Substitutions in a minibinder against ClpS

The target was the ATP-dependent Clp protease adapter protein ClpS from Moraxellaceae.

Target sequence: MTNTKMHFLPTFKILPMLPCCHLDNDNEQDTDLLLAPELKTEEPQYFAVVLYNDDYTPMGFVVEVLMDCFQMPMVKALEVMLAVHREGRGVAGVYSRDIAETKSWAVNTAARKAGYPLLALVEPC

Starting binder sequence: MRRIYSFEFEQEVDGKIYKMKLNISIDPDDKDIIEFLPRVMRKMRNLSLEDAEKAIELLEELN

Co-folded model of the target and the binder:
């Protein structure tokens, strides 16, 4: 019936996380740059979705998009909208790359459907 | 051209009624803010007292 094999877990190496490294082995015995393998990951892990001011998108549309696309409480949506209005840009949220891109796309798509030039961009943190 | 508008609304919390007031100066020819305020005021009715007071402060920054 239920296949609960949720996997999981592989065992370990996993634990892997503990990178083991910290044991003795001296740090790995030698800190010799076995670090090189670890350098494969250079991209930022987090990205901001930033909205930019323009003279044509209504303030109410910005507030509604912030509440709807970012599940933002109303007070925070007002703060971000005011930052966009007064400072030219405002950060709507910080997410992993894929989520930030999805949210930026949702804002831009909603804006173009409504006929506004509002722009949301994804910027690395 | 700008006119001062005063909006009053109230919320009940724990059996007590609290009234709040927004005073804002608006150019009635500014379609953006004229359309914006009623929508946001309707949403404010669902906020806690603390959040409604913060929202009023933020809205007054539009003056």
């Amino acid at each position: 019936m239920t296949n609960t094999k949720m996997h999981f877990l592989p065992t370990f190496k996993i634990l892997p996380m503990l990178p083991c490294c910290h044991l003795d082995n001296d740090n790995e015995q030698d800190t010799d740059l076995l670090l090189a393998p670890e350098l494969k990951t250079e991209e930022p892990q987090y990205f901001a979705v930033v909205l930019y001011n323009d003279d044509y998108t209504p303030m109410g549309f910005v507030v509604e998009v912030l509440m709807d696309c970012f599940q933002m409480p109303m007070v925070k949506a007002l703060e971000v909208m005011l930052a966009v209005h007064r400072e030219g840009r405002g950060v709507a949220g910080v997410y992993s790359r894929d989520i930030a891109e999805t949210k930026s796309w949702a804002v831009n798509t909603a804006a173009r459907k409504a006929g506004y030039p509002l722009l949301a961009l994804v910027e690395p943190c | 051209m700008r006119r001062i508008y005063s909006f009053e609304f109230e919320q009940e919390v724990d059996g007590k009624i609290y009234k709040m007031k927004l005073n804002i100066s608006i150019d009635p020819d500014d379609k953006d803010i004229i359309e914006f305020l009623p929508r946001v005021m309707r949403k404010m009715r669902n906020l806690s007292l603390e959040d409604a007071e913060k929202a009023i402060e933020l809205l007054e920054e539009l003056n």

All structures and binding changes reported here were computed, and none was checked by measurement.

Step 1 changed the binder's L to E at position 58, in helix 2, and computed binding went down sharply. The leucine had packed against target V75, L78, E79 and L82, whereas the variant could not be placed reliably on the target. A carboxylate probably suited neither this largely nonpolar patch nor the like charge of E79.

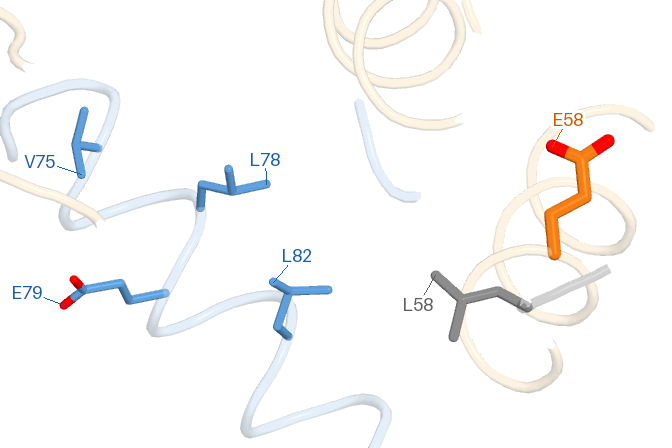
L to E at position 58 near target V75, L78, E79 and L82, with the old side chain gray, the new one orange and target residues blue. Throughout, dashed lines are the polar contacts of just the one model drawn; the text follows the consensus of the predictions, so the two can differ.

Step 2, D to E at position 32 in helix 1, was predicted to weaken binding. Both residues lay against target P58 and M59 and hydrogen-bonded to the M59 backbone. Elsewhere, binder F36 lost contact with target M81, so the longer side chain may have disturbed how the helix sat.

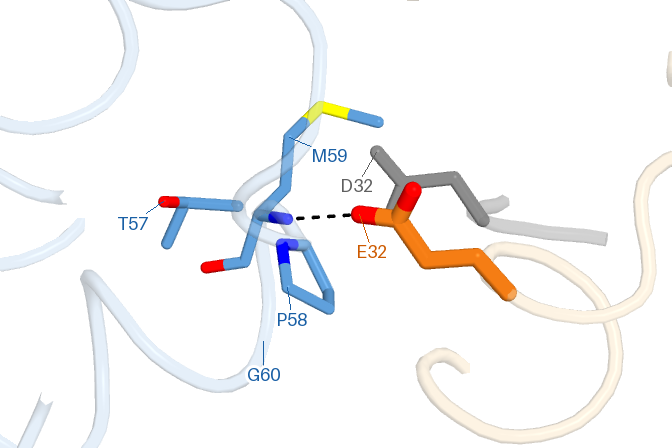
D to E at position 32, with target T57, P58, M59 and G60.

In step 3, K to R at position 54 in helix 2 was predicted to strengthen binding. Arginine kept the lysine's contact with target V75 and added a salt bridge to target E79, although binder M44 drew away from target M74. The longer reach and broad charged group of arginine probably favored the new pairing. This variant became the parent, the design on which further substitutions were made.

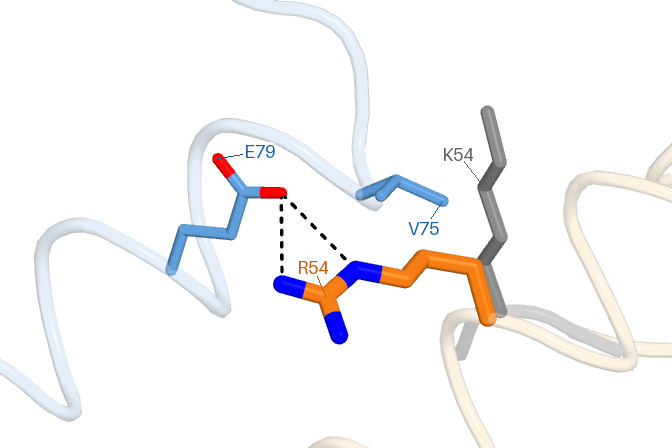
K to R at position 54, with target V75 and E79.

Step 4 introduced L to F at position 58, and the predicted effect was strongly negative. In this parent the leucine touched target E79 and L82. Phenylalanine also reached V75 and L78, but binder R54 lost its contact with V75. Together with the glutamate result, this suggested that the site needed a particular shape as well as nonpolar character.

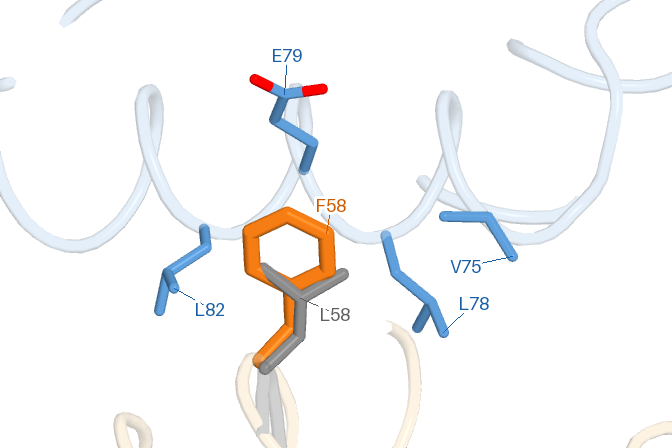
L to F at position 58, with target V75, L78, E79 and L82.

With L to V at position 62 in helix 2, step 5 was predicted to bind much worse. Leucine had spanned target M59 and L82, while valine reached only M59. Contact with target L78 also passed from binder V40 to binder L58. The shorter side chain probably left a gap, and valine is also less favorable in helices.

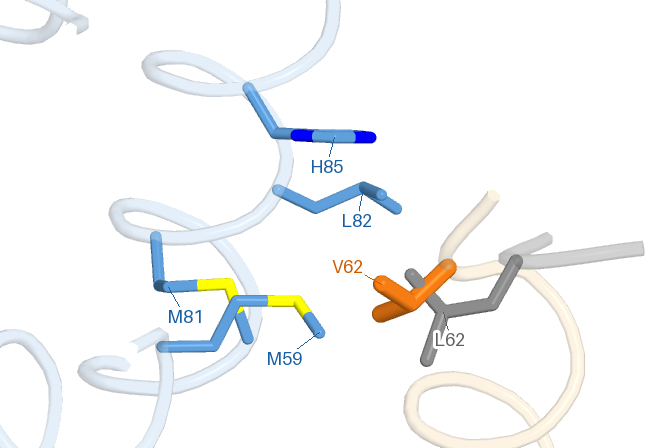
L to V at position 62, with target M59, M81, L82 and H85.

Step 6 changed L to K at position 58, and computed binding fell steeply. The leucine had rested on target E79 and L82, but the variant yielded no dependable binding arrangement. Although lysine could in principle pair with E79, it apparently could not replace the fit of leucine.

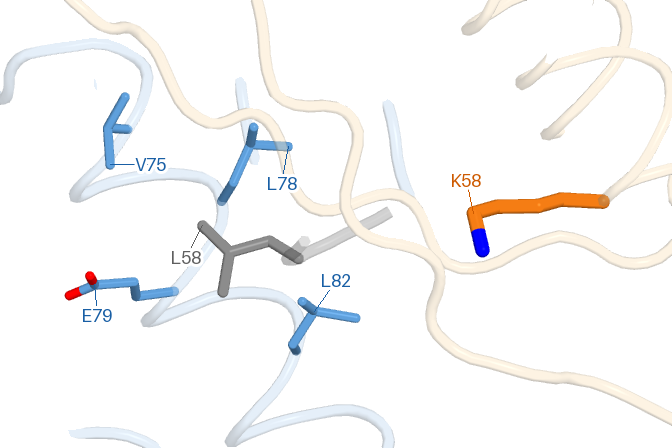
L to K at position 58, with the variant laid onto the parent's pose beside target V75, L78, E79 and L82.

Step 7, K to R at position 43 in helix 1, left computed binding about the same. Arginine retained the lysine's contact with target M74, added one with M67 and formed a salt bridge to E64. The binder also shifted on the target, which may have offset these gains. The parent kept its lysine.

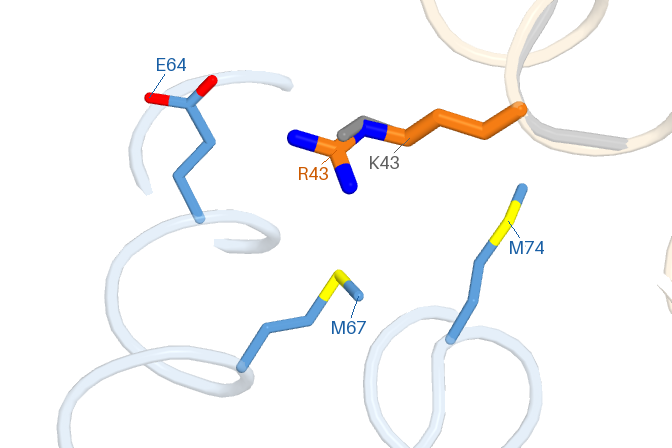
K to R at position 43, with the parent laid onto the new pose beside target E64, M67 and M74.

Step 8 applied D to E at position 32 to the parent carrying R54, and the predicted effect was large and negative. The contacts with target P58 and M59 persisted, including the backbone hydrogen bond. Binder M44 regained target M74, and binder L58 replaced V40 against target L78. These small rearrangements did not explain the size of the loss.

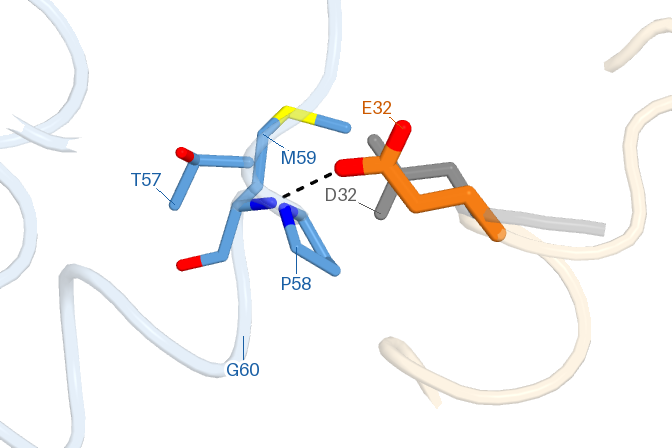
D to E at position 32, with the parent laid onto the new pose beside target T57, P58, M59 and G60.

In step 9, L to Y at position 47, in the loop between the binder's helices, was predicted to weaken binding greatly. Leucine had packed against target M74, whereas the placement of the tyrosine variant was uncertain. The larger, hydroxyl-bearing ring may not have fitted there.

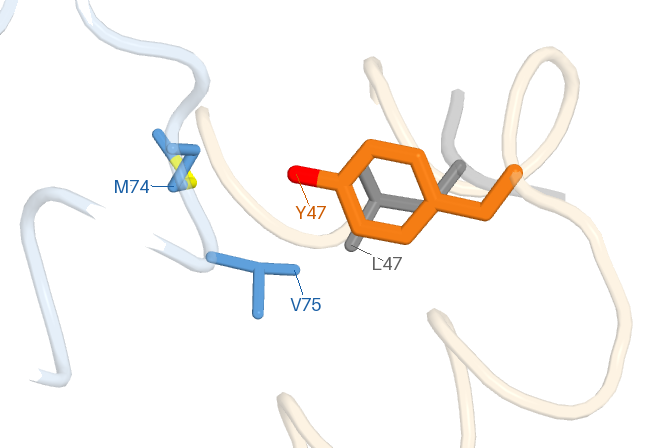
L to Y at position 47, with target M74 and V75.

Step 10 made the substitution M to F at position 44 in helix 1, and computed binding went down markedly. Methionine had only grazed target M74, while phenylalanine packed against it. Binder L58 gained target L78, but binder V40 lost that residue and binder I33 lost target M59. The rigid ring may have made its contact at the expense of the fit along helix 1.

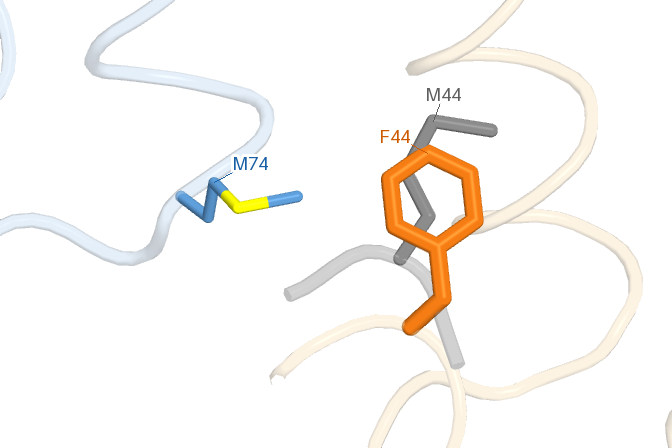
M to F at position 44, with target M74.

Step 11, L to E at position 59 in helix 2, was predicted to bind far worse. The leucine had made only marginal contact with target L78, yet the variant had no well-defined position on the target. Binder L59 may have supported the binder's own hydrophobic core, where a charge would be costly.

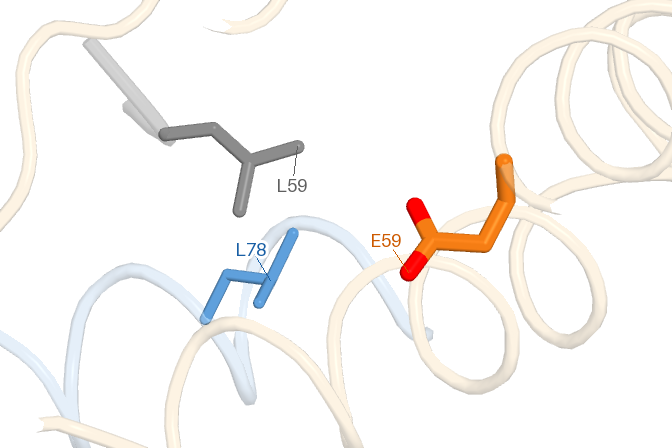
L to E at position 59, with the variant laid onto the parent's pose beside target L78.

Step 12 changed I to K at position 33 in helix 1, and computed binding went up. Both side chains packed against target M59, and elsewhere binder V40 lost target L78, so the contacts did not account for the gain. Lysine may have offered its hydrocarbon stem to M59 while leaving its charge in solvent. The variant, carrying K33 and R54, became the parent.

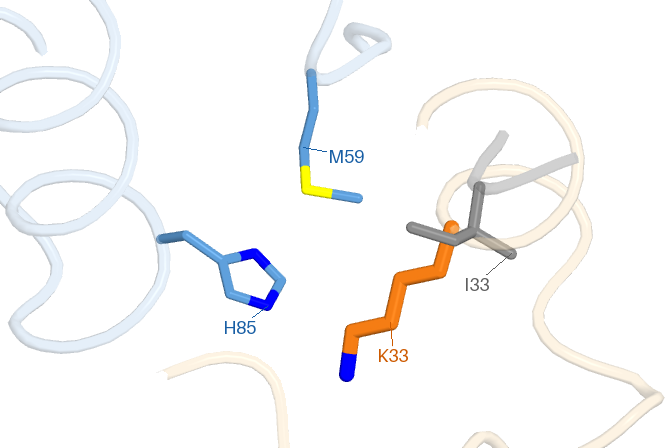
I to K at position 33, with target M59 and H85.

In step 13, D to E at position 32, now next to K33, was predicted to weaken binding severely. Packing against target P58 and M59 and the hydrogen bond to the M59 backbone were again preserved, leaving no visible cause. The consistent direction across parents suggested that the shorter aspartate made this bond with better geometry.

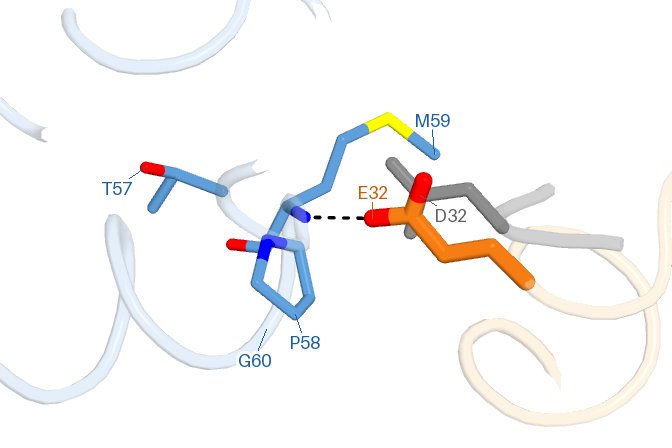
D to E at position 32, with target T57, P58, M59 and G60.

For step 14, A to V at position 55 in helix 2, the predicted effect was negative. Alanine had scarcely reached target L78. Valine packed against it, as did binder F36, but binder L47 lost target M74. The added bulk may have displaced neighboring side chains.

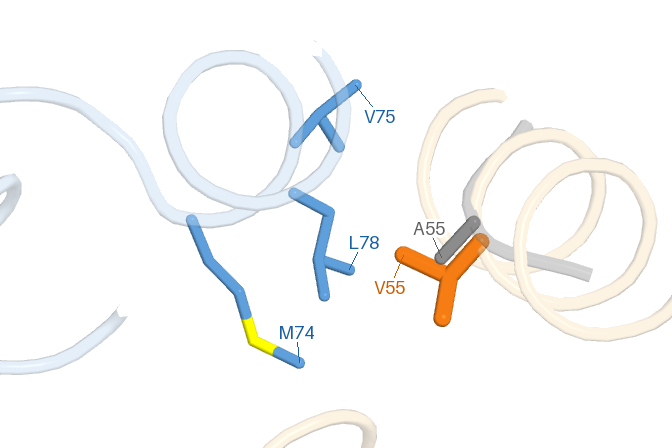
A to V at position 55, with target M74, V75 and L78.

Step 15, N to Q at position 63, the binder's C-terminus, was predicted to improve binding. Neither residue made lasting contact with the target, but nearby binder E61 gained packing against target L82. The effect was presumably indirect, perhaps because glutamine, which favors helices more than asparagine does, steadied the end of helix 2. Q63 joined K33 and R54 in the parent.

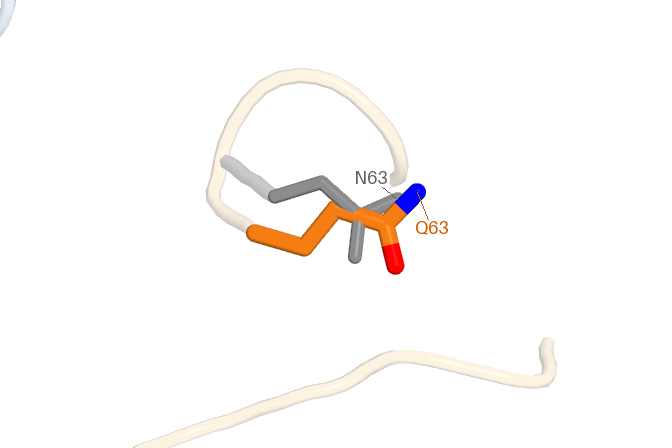
N to Q at position 63, with no target residue close enough to be drawn.

With L to N at position 58 in step 16, computed binding dropped sharply. Leucine had packed against target E79 and L82, and no credible complex emerged with asparagine. Since acidic, basic, neutral polar and aromatic replacements all fared poorly, the site appeared to need both the shape and the hydrophobicity of leucine.

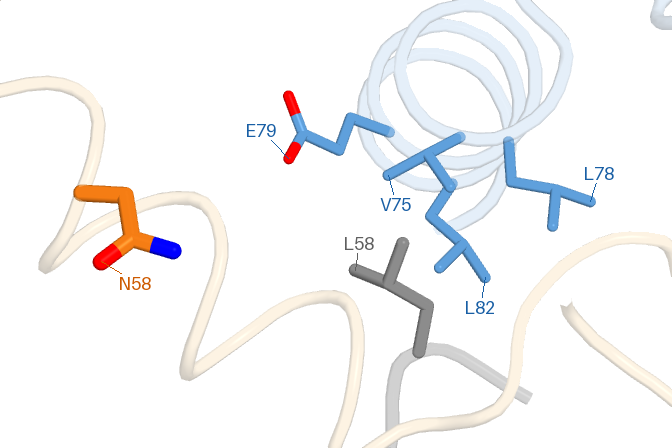
L to N at position 58, with the variant laid onto the parent's pose beside target V75, L78, E79 and L82.

Step 17 introduced L to Q at position 59, and the variant was predicted to bind much worse. The leucine had only brushed target L78, but its replacement again left the binder without a reliable placement. Neutral glutamine behaved like glutamate, pointing to the loss of a nonpolar side chain rather than to charge alone.

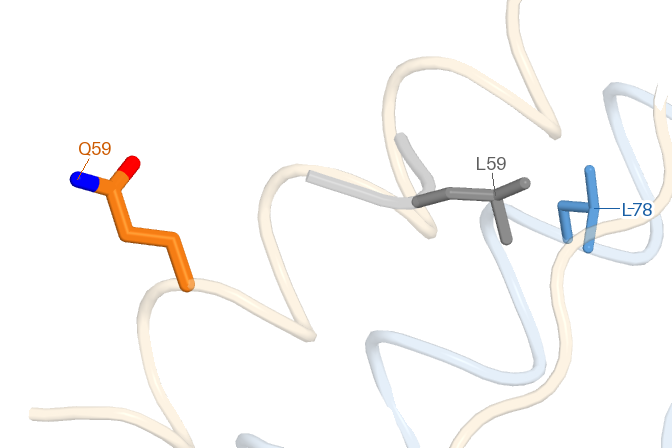
L to Q at position 59, with the variant laid onto the parent's pose beside target L78.

The best design came from step 15 and combined K to R at position 54, I to K at position 33 and N to Q at position 63. It was predicted to bind far better than the starting binder, and its interface was modelled with confidence.

Best binder sequence: MRRIYSFEFEQEVDGKIYKMKLNISIDPDDKDKIEFLPRVMRKMRNLSLEDAERAIELLEELQ

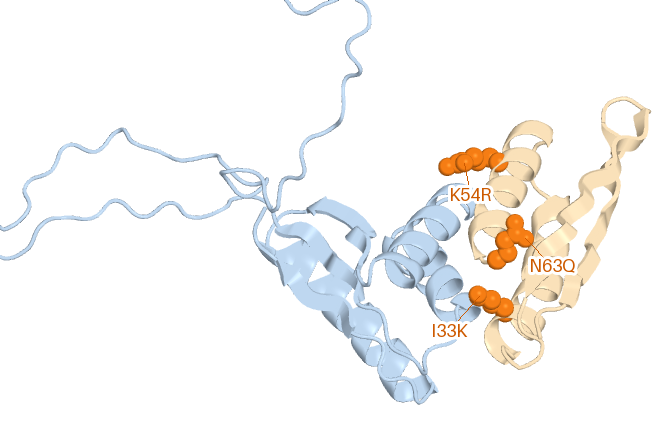
The whole final complex, with the target pale blue, the binder pale orange and side chains that differ from the start as orange spheres.

Overall, the predictions favored a closely fitted nonpolar center bordered by polar contacts. Binder F36, which was never varied, covered target M59, G60, V63 and M81. Leucine was preferred at binder position 58 against target E79 and L82, at 62 against target M59 and L82, and at 47 against target M74. It was also preferred at binder position 59, despite little direct contact.

At the edges, the predictions favored aspartate at binder position 32 for the target M59 backbone, lysine at 33 against target M59, arginine at 54 for target E79, and glutamine at 63. Binder K43 paired with target E64, and arginine served about equally well there. The untested binder residues D51 and E61 also contributed contacts, D51 lying against target V75 and E61 forming a salt bridge with target R86.

The predictions disfavored polar or charged residues at binder positions 58 and 59, aromatic rings at 44, 47 and 58, valine at 55 and 62, and glutamate at 32. Added contacts alone were a poor guide, since larger side chains repeatedly touched more of the target without improving computed binding.